Designing a minibinder against a HEPN domain protein

The surface covered by this binder is a largely hydrophobic patch formed by several helices, with charged residues along its rim and a tryptophan-bearing loop to one side. It belongs to the pEK499-p136 HEPN domain-containing protein of Acetobacter nitrogenifigens. All structures here are models, and every binding outcome is computed rather than measured.

Target sequence: MADAYPNAKGRALIFPRAMCLMTAVDLLAKMYDGKDEDKRAGDRFKDFIKFALPTEIYGEDIGATIYEFRNALHHSYQMPVPKSNGKGMQRFFSLIYEVDNHKVSTDLGSKILINFPALHKACEVGFESFKKRLETTNLLSTRQGFEEMFSKYGWMSIG

Starting binder, 83 residues: MSIKEKAQALIATKGFEGAESVQEFVDFALENKDEFGLTEEDEKELKGIDFSKISEENPPENRKEGIIILLEAIMAILRILNQ

The two are predicted to dock like this:
């Protein structure tokens, strides 16, 4: 609820939490995509979200929105620059904490709200979906790349 | 800053770099379970993660099982950090 976000100390704690979620998505997107090339980071992130989250619940553009938010976490939340205007209008993300609000994002025009509890739940849904698909399929479109990413990231050295 | 906040900052900075870093966090949380406020259920969940199945002794033939283990570990870490 809004009361669970009462002061600057509580708000400061949700930024690292959001970043932890985003770094988990980054790793799993590499496993899904079968490639870890830096130039594909945005595309694989969005491809993973589209694969893992039902668009009828979260929307067609949710992957792009979450990826833009992920990048804004690196740049003090003054990103992204508006894509299609010639006037240089700035848009901002604002991270909020509303337990009973199930919408991950709310576009208020100059501000896009990201609701942390809903974001966390969306990530859990996506991770469970990926897990279930791994149990039932081989992800044929990325089989060789998946094995390469697992060999690089998915096992531990004997130390 | 609490141990949980320090762990959040470390993960936010370095990211999840693969199975080894995920296991290191699980071990760290278990070693410091009182400071993390782990419930008996949290501890059971973390102890149930069998990282031996994703070591160099478990080559690519176990890739699905290994990734599922990694996913379960990551989800548990994120639940603990977000409590």
């Amino acid at each position: 609820m809004a009361d669970a976000y009462p002061n600057a100390k509580g708000r400061a704690l949700i930024f690292p939490r959001a970043m932890c979620l985003m770094t988990a998505v980054d790793l799993l997107a590499k496993m899904y995509d079968g490639k870890d090339e830096d130039k594909r980071a945005g595309d694989r992130f969005k491809d993973f979200i589209k694969f893992a989250l039902p668009t009828e619940i979260y929307g067609e553009d949710i992957g792009a929105t979450i990826y833009e938010f992920r990048n804004a976490l690196h740049h003090s939340y003054q990103m992204p620059v508006p894509k299609s205007n010639g006037k240089g209008m700035q848009r901002f993300f604002s991270l909020i904490y509303e337990v009973d609000n199930h919408k991950v994002s709310t576009d208020l025009g100059s501000k896009i709200l990201i609701n942390f509890p809903a974001l966390h739940k969306a990530c859990e849904v996506g991770f469970e979906s990926f897990k279930k698909r791994l149990e039932t399929t081989n992800l044929l479109s990325t089989r060789q790349g998946f094995e390469e990413m697992f060999s690089k990231y998915g096992w531990m050295s004997i130390g | 800053m609490s141990i949980k906040e320090k762990a959040q900052a470390l993960i936010a900075t370095k990211g999840f770099e693969g199975a080894e870093s995920v296991q290191e966090f699980v071990d760290f949380a278990l070693e410091n379970k009182d400071e993390f406020g782990l419930t008996e259920e949290d501890e059971k969940e973390l102890k149930g993660i069998d990282f031996s199945k994703i070591s160099e002794e478990n080559p690519p033939e176990n890739r699905k099982e290994g990734i599922i283990i990694l996913l379960e570990a990551i989800m548990a870490i994120l639940r603990i950090l977000n409590q």

The binder lays its fourth helix across the patch, while its first two helices and its loops meet the edges. Each variant is made from the best design so far, called the parent, and compared with it. Replacements are always in the binder.

What is the verdict on phenylalanine in place of Leu78? Prediction: unfavourable, with much weaker binding. This fourth-helix leucine rests against target Cys20, Leu21 and Phe127. The ring keeps the latter two and trades Cys20 for Ala24, while binder Asn82 loses target Phe116. Although new contacts form nearby, the site seems to fit a flat, bulky ring poorly.

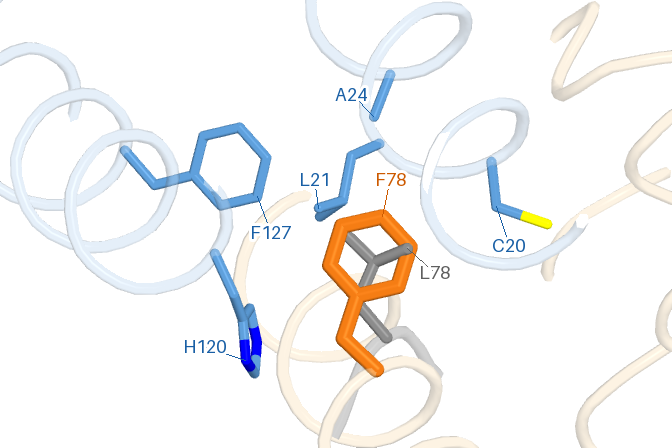
Phenylalanine in place of Leu78 near target Cys20, Leu21, Ala24 and Phe127, with the old side chain gray, the new one orange and target residues blue. In every panel, a dashed line is a polar contact in that particular model; the description keeps to bonds found in a majority of the models.

What do histidine in place of Ile54 and arginine in place of Lys64 together do to the strength of the complex? Prediction: they strengthen it. In the binder's loop, Ile54 touches target Phe150 and shares a backbone hydrogen bond with Met156, whereas histidine only grazes target Trp155. Binder Pro60 now meets Phe150 instead. On the fourth helix, Lys64 touches target Leu134 and hydrogen-bonds to the Thr137 backbone; arginine bonds to the Leu134 backbone and reaches Phe146. Its longer reach may help, but neither replacement can be credited alone. Both enter the parent.

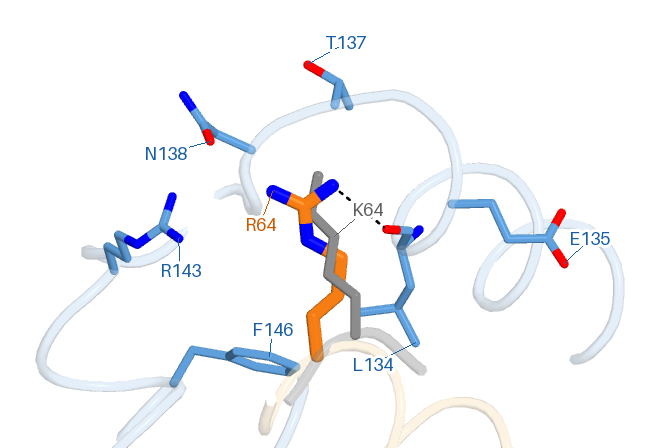
Arginine in place of Lys64, with target Leu134, Thr137 and Phe146.

Say we put glutamine in place of Leu71. Gain, loss or no real change in binding? Prediction: loss. Leucine sits midway along the fourth helix, among target Leu28, Phe127, Phe130 and Lys131. Glutamine keeps three of these neighbours and hydrogen-bonds to the Phe127 backbone. That bond probably fails to repay the cost of burying a polar amide in greasy surroundings.

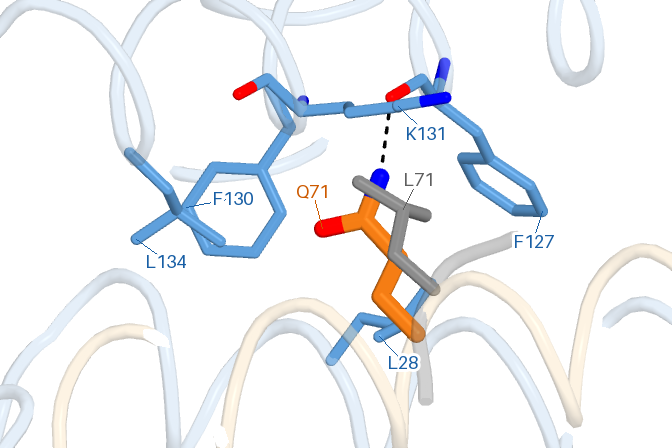
Glutamine in place of Leu71, among target Leu28, Phe127, Phe130 and Lys131.

Is the variant with tyrosine in place of Phe16 going to bind worse? Prediction: yes, much worse. From the loop after the first helix, phenylalanine lies against target Thr23, Ala24 and Leu27. Tyrosine retains only Thr23. Its added hydroxyl needs space and a polar partner, and this spot may offer neither.

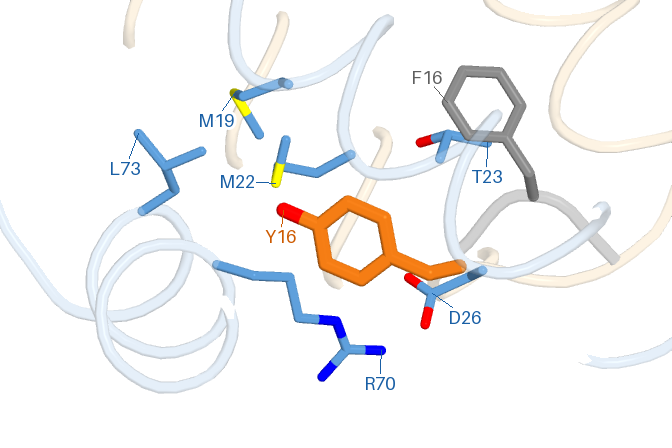
Tyrosine in place of Phe16 near target Met19, Thr23 and Asp26, with the old binder laid onto the new pose.

How should we judge valine in place of Glu20? Prediction: unfavourable, with far weaker binding. This second-helix glutamate leans on target Met156, and with valine the model finds no reliable arrangement of the complex. A short, branched side chain may lose that contact or unsettle the helix, but the cause is uncertain.

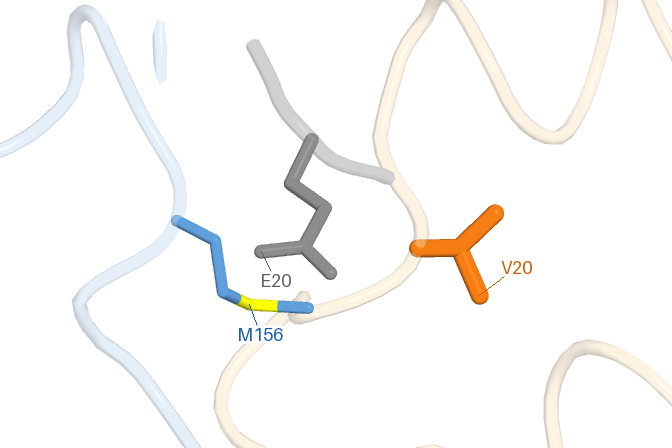
Valine in place of Glu20 beside target Met156, with the variant laid onto the earlier design's pose.

What does isoleucine in place of Phe16 do to the complex? Prediction: it weakens it greatly. Isoleucine still meets target Thr23 and Ala24, adding Cys20 and a backbone hydrogen bond to Thr23, but it misses Leu27. Binder Ala12 also loses target Met19. Both this variant and the tyrosine one give up Leu27, suggesting that the shape of the plain ring matters as well as its hydrophobicity.

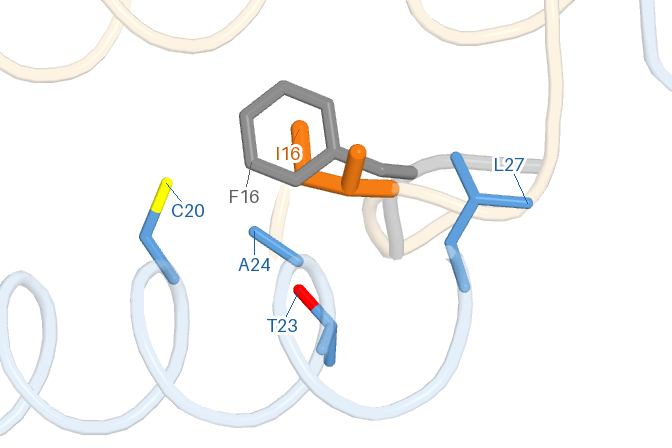
Isoleucine in place of Phe16, with target Cys20, Thr23, Ala24 and Leu27.

Suppose we engineer aspartate in place of Pro60. Gain, loss or neither? Prediction: loss. The loop proline nestles against target Phe150 and Trp155. Aspartate exchanges those contacts for a salt bridge with target Arg143, but lies near the like-charged Glu147, and binder Arg63 ends up close to Arg143. The new bridge apparently cannot offset the lost packing and added repulsion.

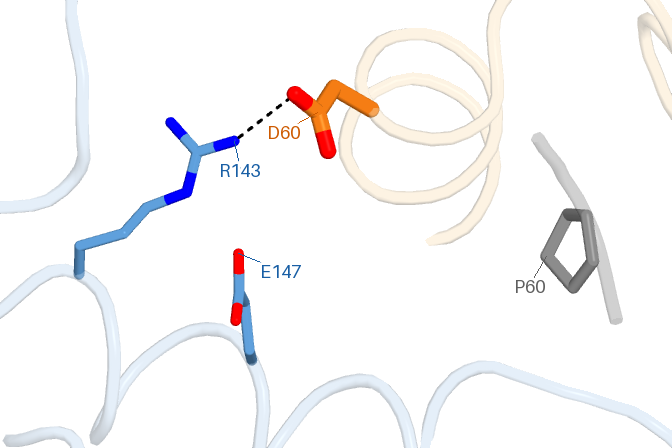
Aspartate in place of Pro60 near target Arg143 and Glu147, with the old binder laid onto the new pose.

Will glycine in place of Ala19 make binding worse? Prediction: yes, worse. Both residues form a backbone hydrogen bond from the second helix to target Tyr153, but only alanine also touches Gly154 and Trp155. Even a methyl group seems useful here, and glycine may additionally loosen the helix.

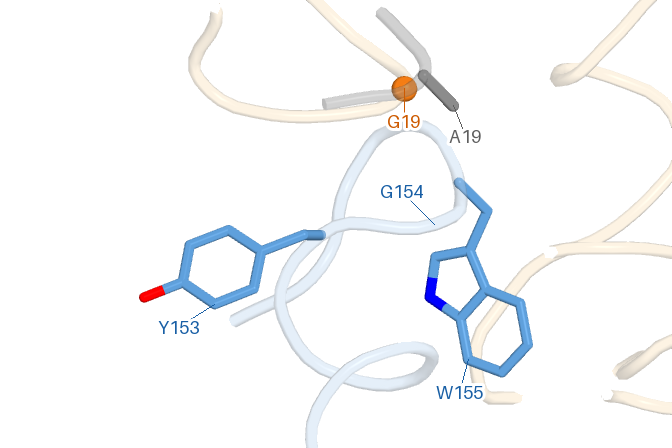
Glycine in place of Ala19, with target Tyr153, Gly154 and Trp155.

What is the verdict on glutamine in place of Arg79? Prediction: unfavourable, and by a wide margin. Arginine, on the fourth helix, only brushes target Glu124. Glutamine hydrogen-bonds to it, and binder Leu78 gains contact with target Phe127. These contacts do not explain the loss, though removing a positive charge near an acidic residue could contribute.

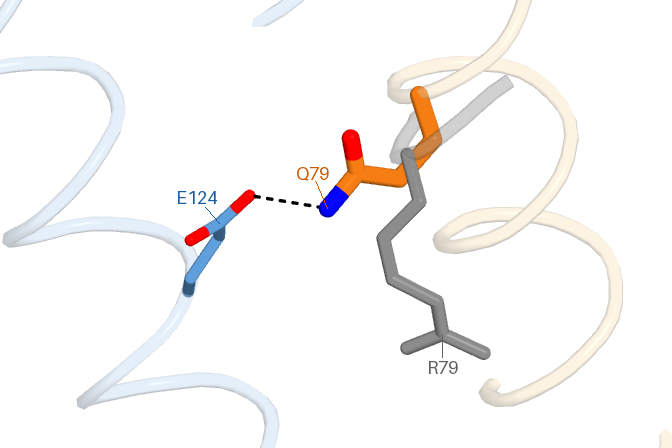
Glutamine in place of Arg79, beside target Glu124.

What do arginine in place of Glu20 and alanine in place of Asn82 do to the complex? Prediction: they weaken it severely. In the parent, Glu20 touches target Met156, while Asn82, at the end of the fourth helix, meets target Arg17 and Phe116 and hydrogen-bonds to His120. The variant has no dependable docked structure. Valine has already shown that position 20 is sensitive, but here the two effects cannot be separated.

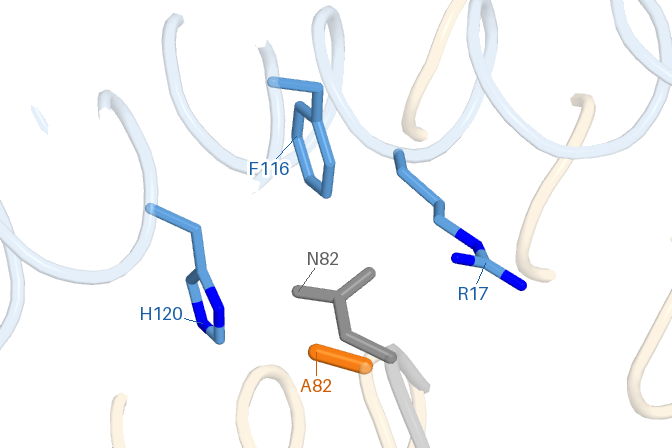
Alanine in place of Asn82 near target Arg17, Phe116 and His120, with the variant laid onto the earlier design's pose.

Say we try asparagine in place of Leu78. Does binding gain, lose or hold steady? Prediction: a large loss. Leucine's packing against target Cys20 and Leu21 disappears, leaving a hydrogen bond to target His120 that involves the backbone. Taken with the phenylalanine variant, this suggests a site that needs both a nonpolar side chain and the right size.

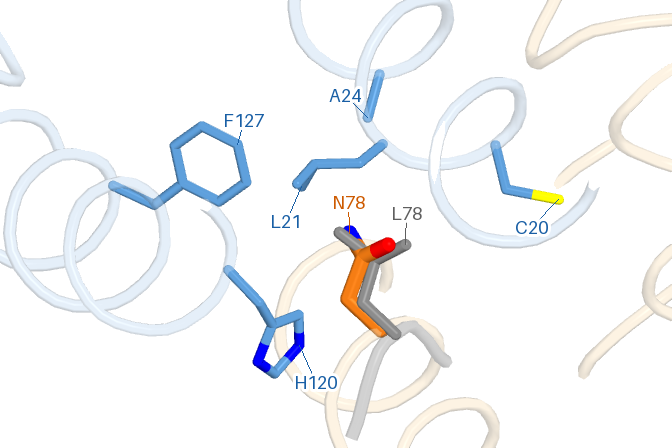
Asparagine in place of Leu78, with target Cys20, Leu21, His120 and Phe127.

Is the variant with glycine in place of Glu72 going to bind worse? Prediction: yes, far worse. Glutamate extends from the fourth helix to lie along target Lys131 and form a salt bridge with it, despite the nearby negative charge of target Glu135. Glycine makes no lasting contact. Losing the bridge is a likely cause, perhaps compounded by a more flexible helix.

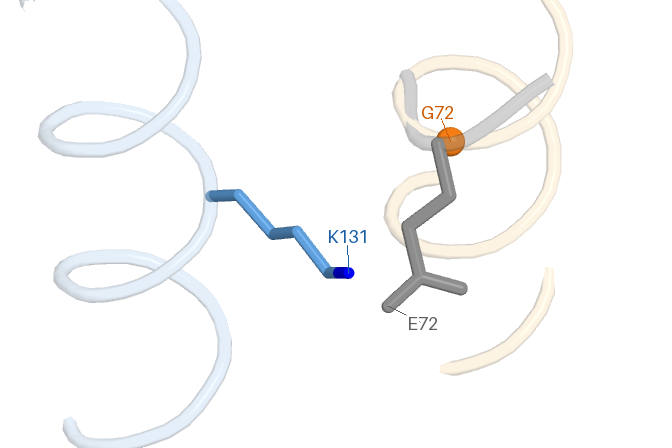
Glycine in place of Glu72, beside target Lys131.

How should we judge lysine in place of Arg64 together with lysine in place of Ile74? Prediction: unfavourable, with much weaker binding. Arg64 bonds to the target's Leu134 backbone and touches Phe146, while Ile74, also on the fourth helix, lightly contacts target Ala24, Leu27 and Leu28. With both lysines, the binder's placement becomes uncertain. Since the starting design already has Lys64, the charge at hydrophobic position 74 is the likelier problem, though no variant isolates it.

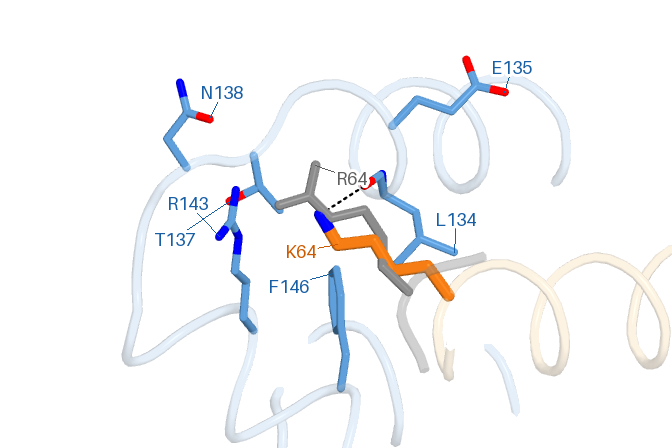
Lysine in place of Arg64, with target Leu134, Thr137 and Phe146.

What does lysine in place of Glu56 do to the strength of the complex? Prediction: it weakens it. Both side chains rest on target Trp155 from the binder's loop, so the contacts leave this unexplained. The charge reversal may act over longer distances or within the binder.

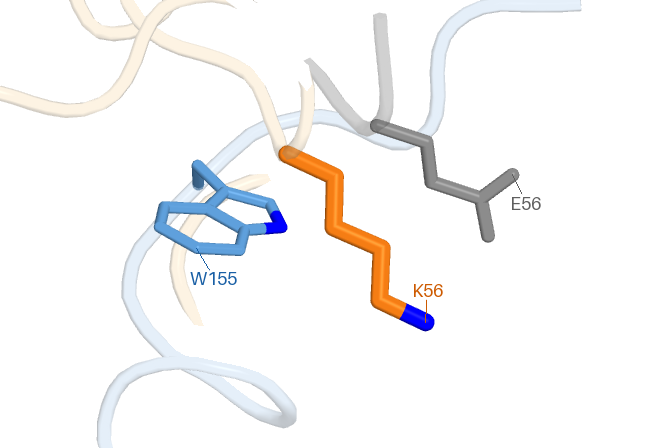
Lysine in place of Glu56, beside target Trp155.

Suppose we put alanine in place of Glu72. Gain, loss or no real change? Prediction: a large loss. Alanine cannot form the salt bridge with target Lys131, and the modelled complex has no trustworthy arrangement. Because alanine suits helices well, flexibility alone is unlikely to explain the glycine result. The missing glutamate is what the two variants share.

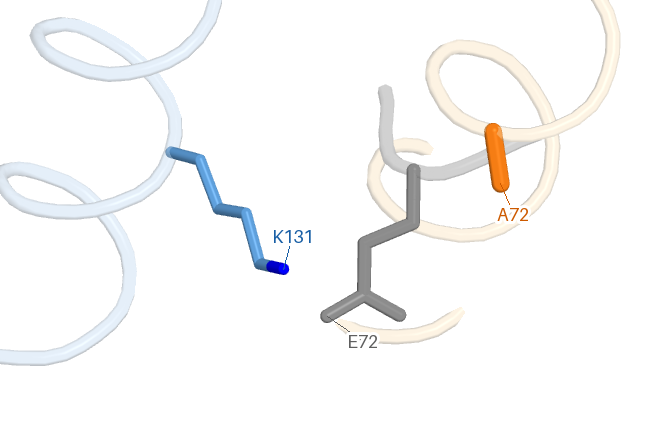
Alanine in place of Glu72, beside target Lys131.

Will isoleucine in place of Leu81 make binding worse? Prediction: no, better. Near the end of the fourth helix, leucine just skims target Arg17 and Cys20, and isoleucine has no persistent target contact. The benefit therefore looks indirect. Binder Leu78 regains target Phe127, Phe16 gains a backbone hydrogen bond to target Thr23, and Asn82 bonds to the target's Arg17 backbone while losing Phe116. Ile81 is carried forward.

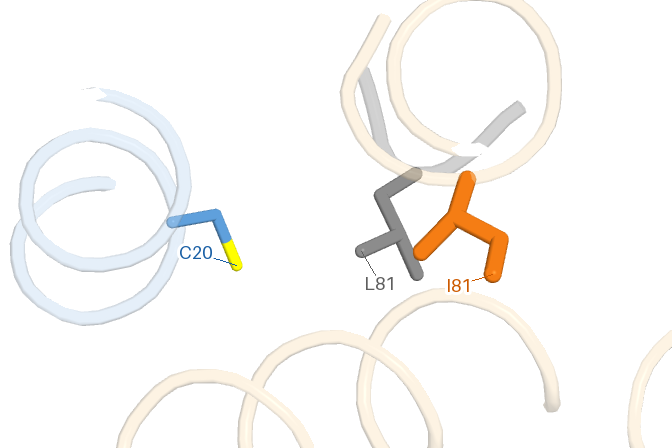
Isoleucine in place of Leu81, near target Cys20.

What is the verdict on valine in place of Ile11? Prediction: favourable, with improved binding. Both residues touch target Cys20 from the first helix. Valine is one carbon smaller and may fit more comfortably, but the contacts reveal no clear reason. Val11 joins the parent.

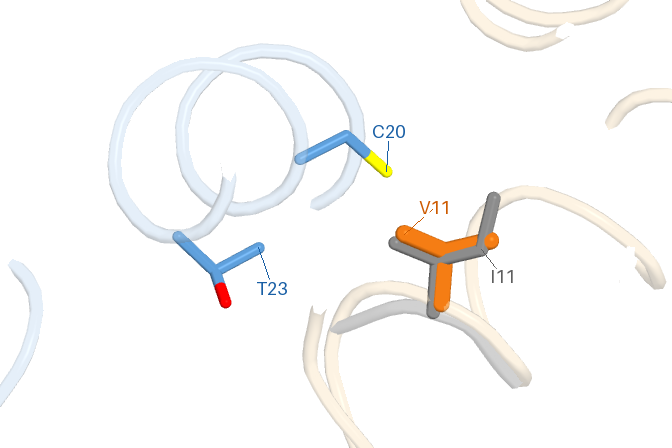
Valine in place of Ile11, with target Cys20 and Thr23.

What does methionine in place of Gly15 do to the complex? Prediction: it weakens it greatly. The loop glycine hardly meets target Thr23, whereas methionine presses against it. However, binder Phe16 loses its backbone hydrogen bond to that threonine, and contacts shift as far away as binder Arg63, which leaves target Trp155. The loop may need glycine's small size or backbone freedom to position Phe16.

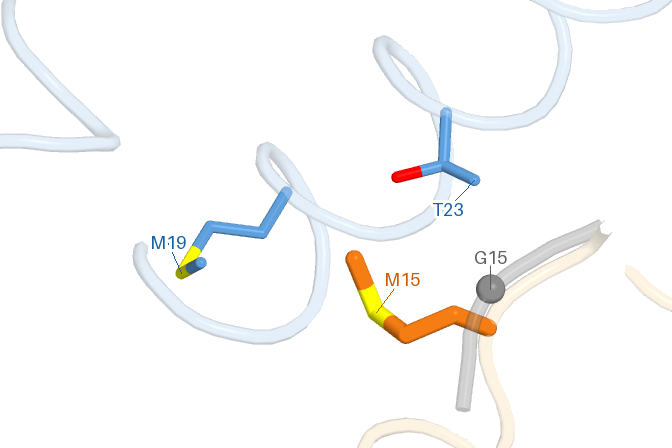
Methionine in place of Gly15, with target Met19 and Thr23.

The best design overall carries Val11, His54, Arg64 and Ile81. It is predicted to bind far better than the starting design, with a confidently modelled interface.

Final binder: MSIKEKAQALVATKGFEGAESVQEFVDFALENKDEFGLTEEDEKELKGIDFSKHSEENPPENRREGIIILLEAIMAILRIINQ

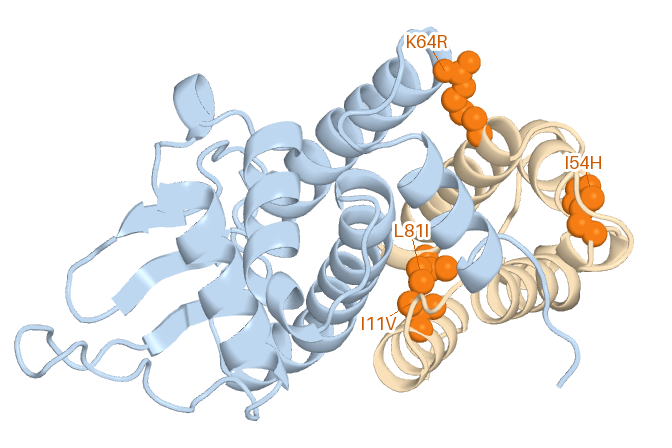
The whole final complex, with the target pale blue, the binder pale orange and side chains that differ from the start as orange spheres.

For this target, the predictions favour a well-fitted hydrophobic centre: binder Leu71 against target Leu28 and Phe130, Leu78 against Cys20, Leu21 and Phe127, and Phe16 against Thr23, Ala24 and Leu27. Binder Ile67, Ile68, Ile74 and Met75 extend that surface, though none is varied alone. Around target Trp155 and Met156, they favour keeping binder Ala19, Pro60 and the glutamates at 20 and 56. At the rim, they favour an acid at 72 facing target Lys131, arginine at 79, and Arg64 in combination with His54.

Near target Cys20, the models prefer modest adjustments, namely valine at 11 and isoleucine at 81, with glycine retained at 15. They disfavour polar or bulkier groups in the hydrophobic centre, removing the Glu72 salt bridge, and giving up nonpolar packing to gain a single hydrogen bond or charge pair.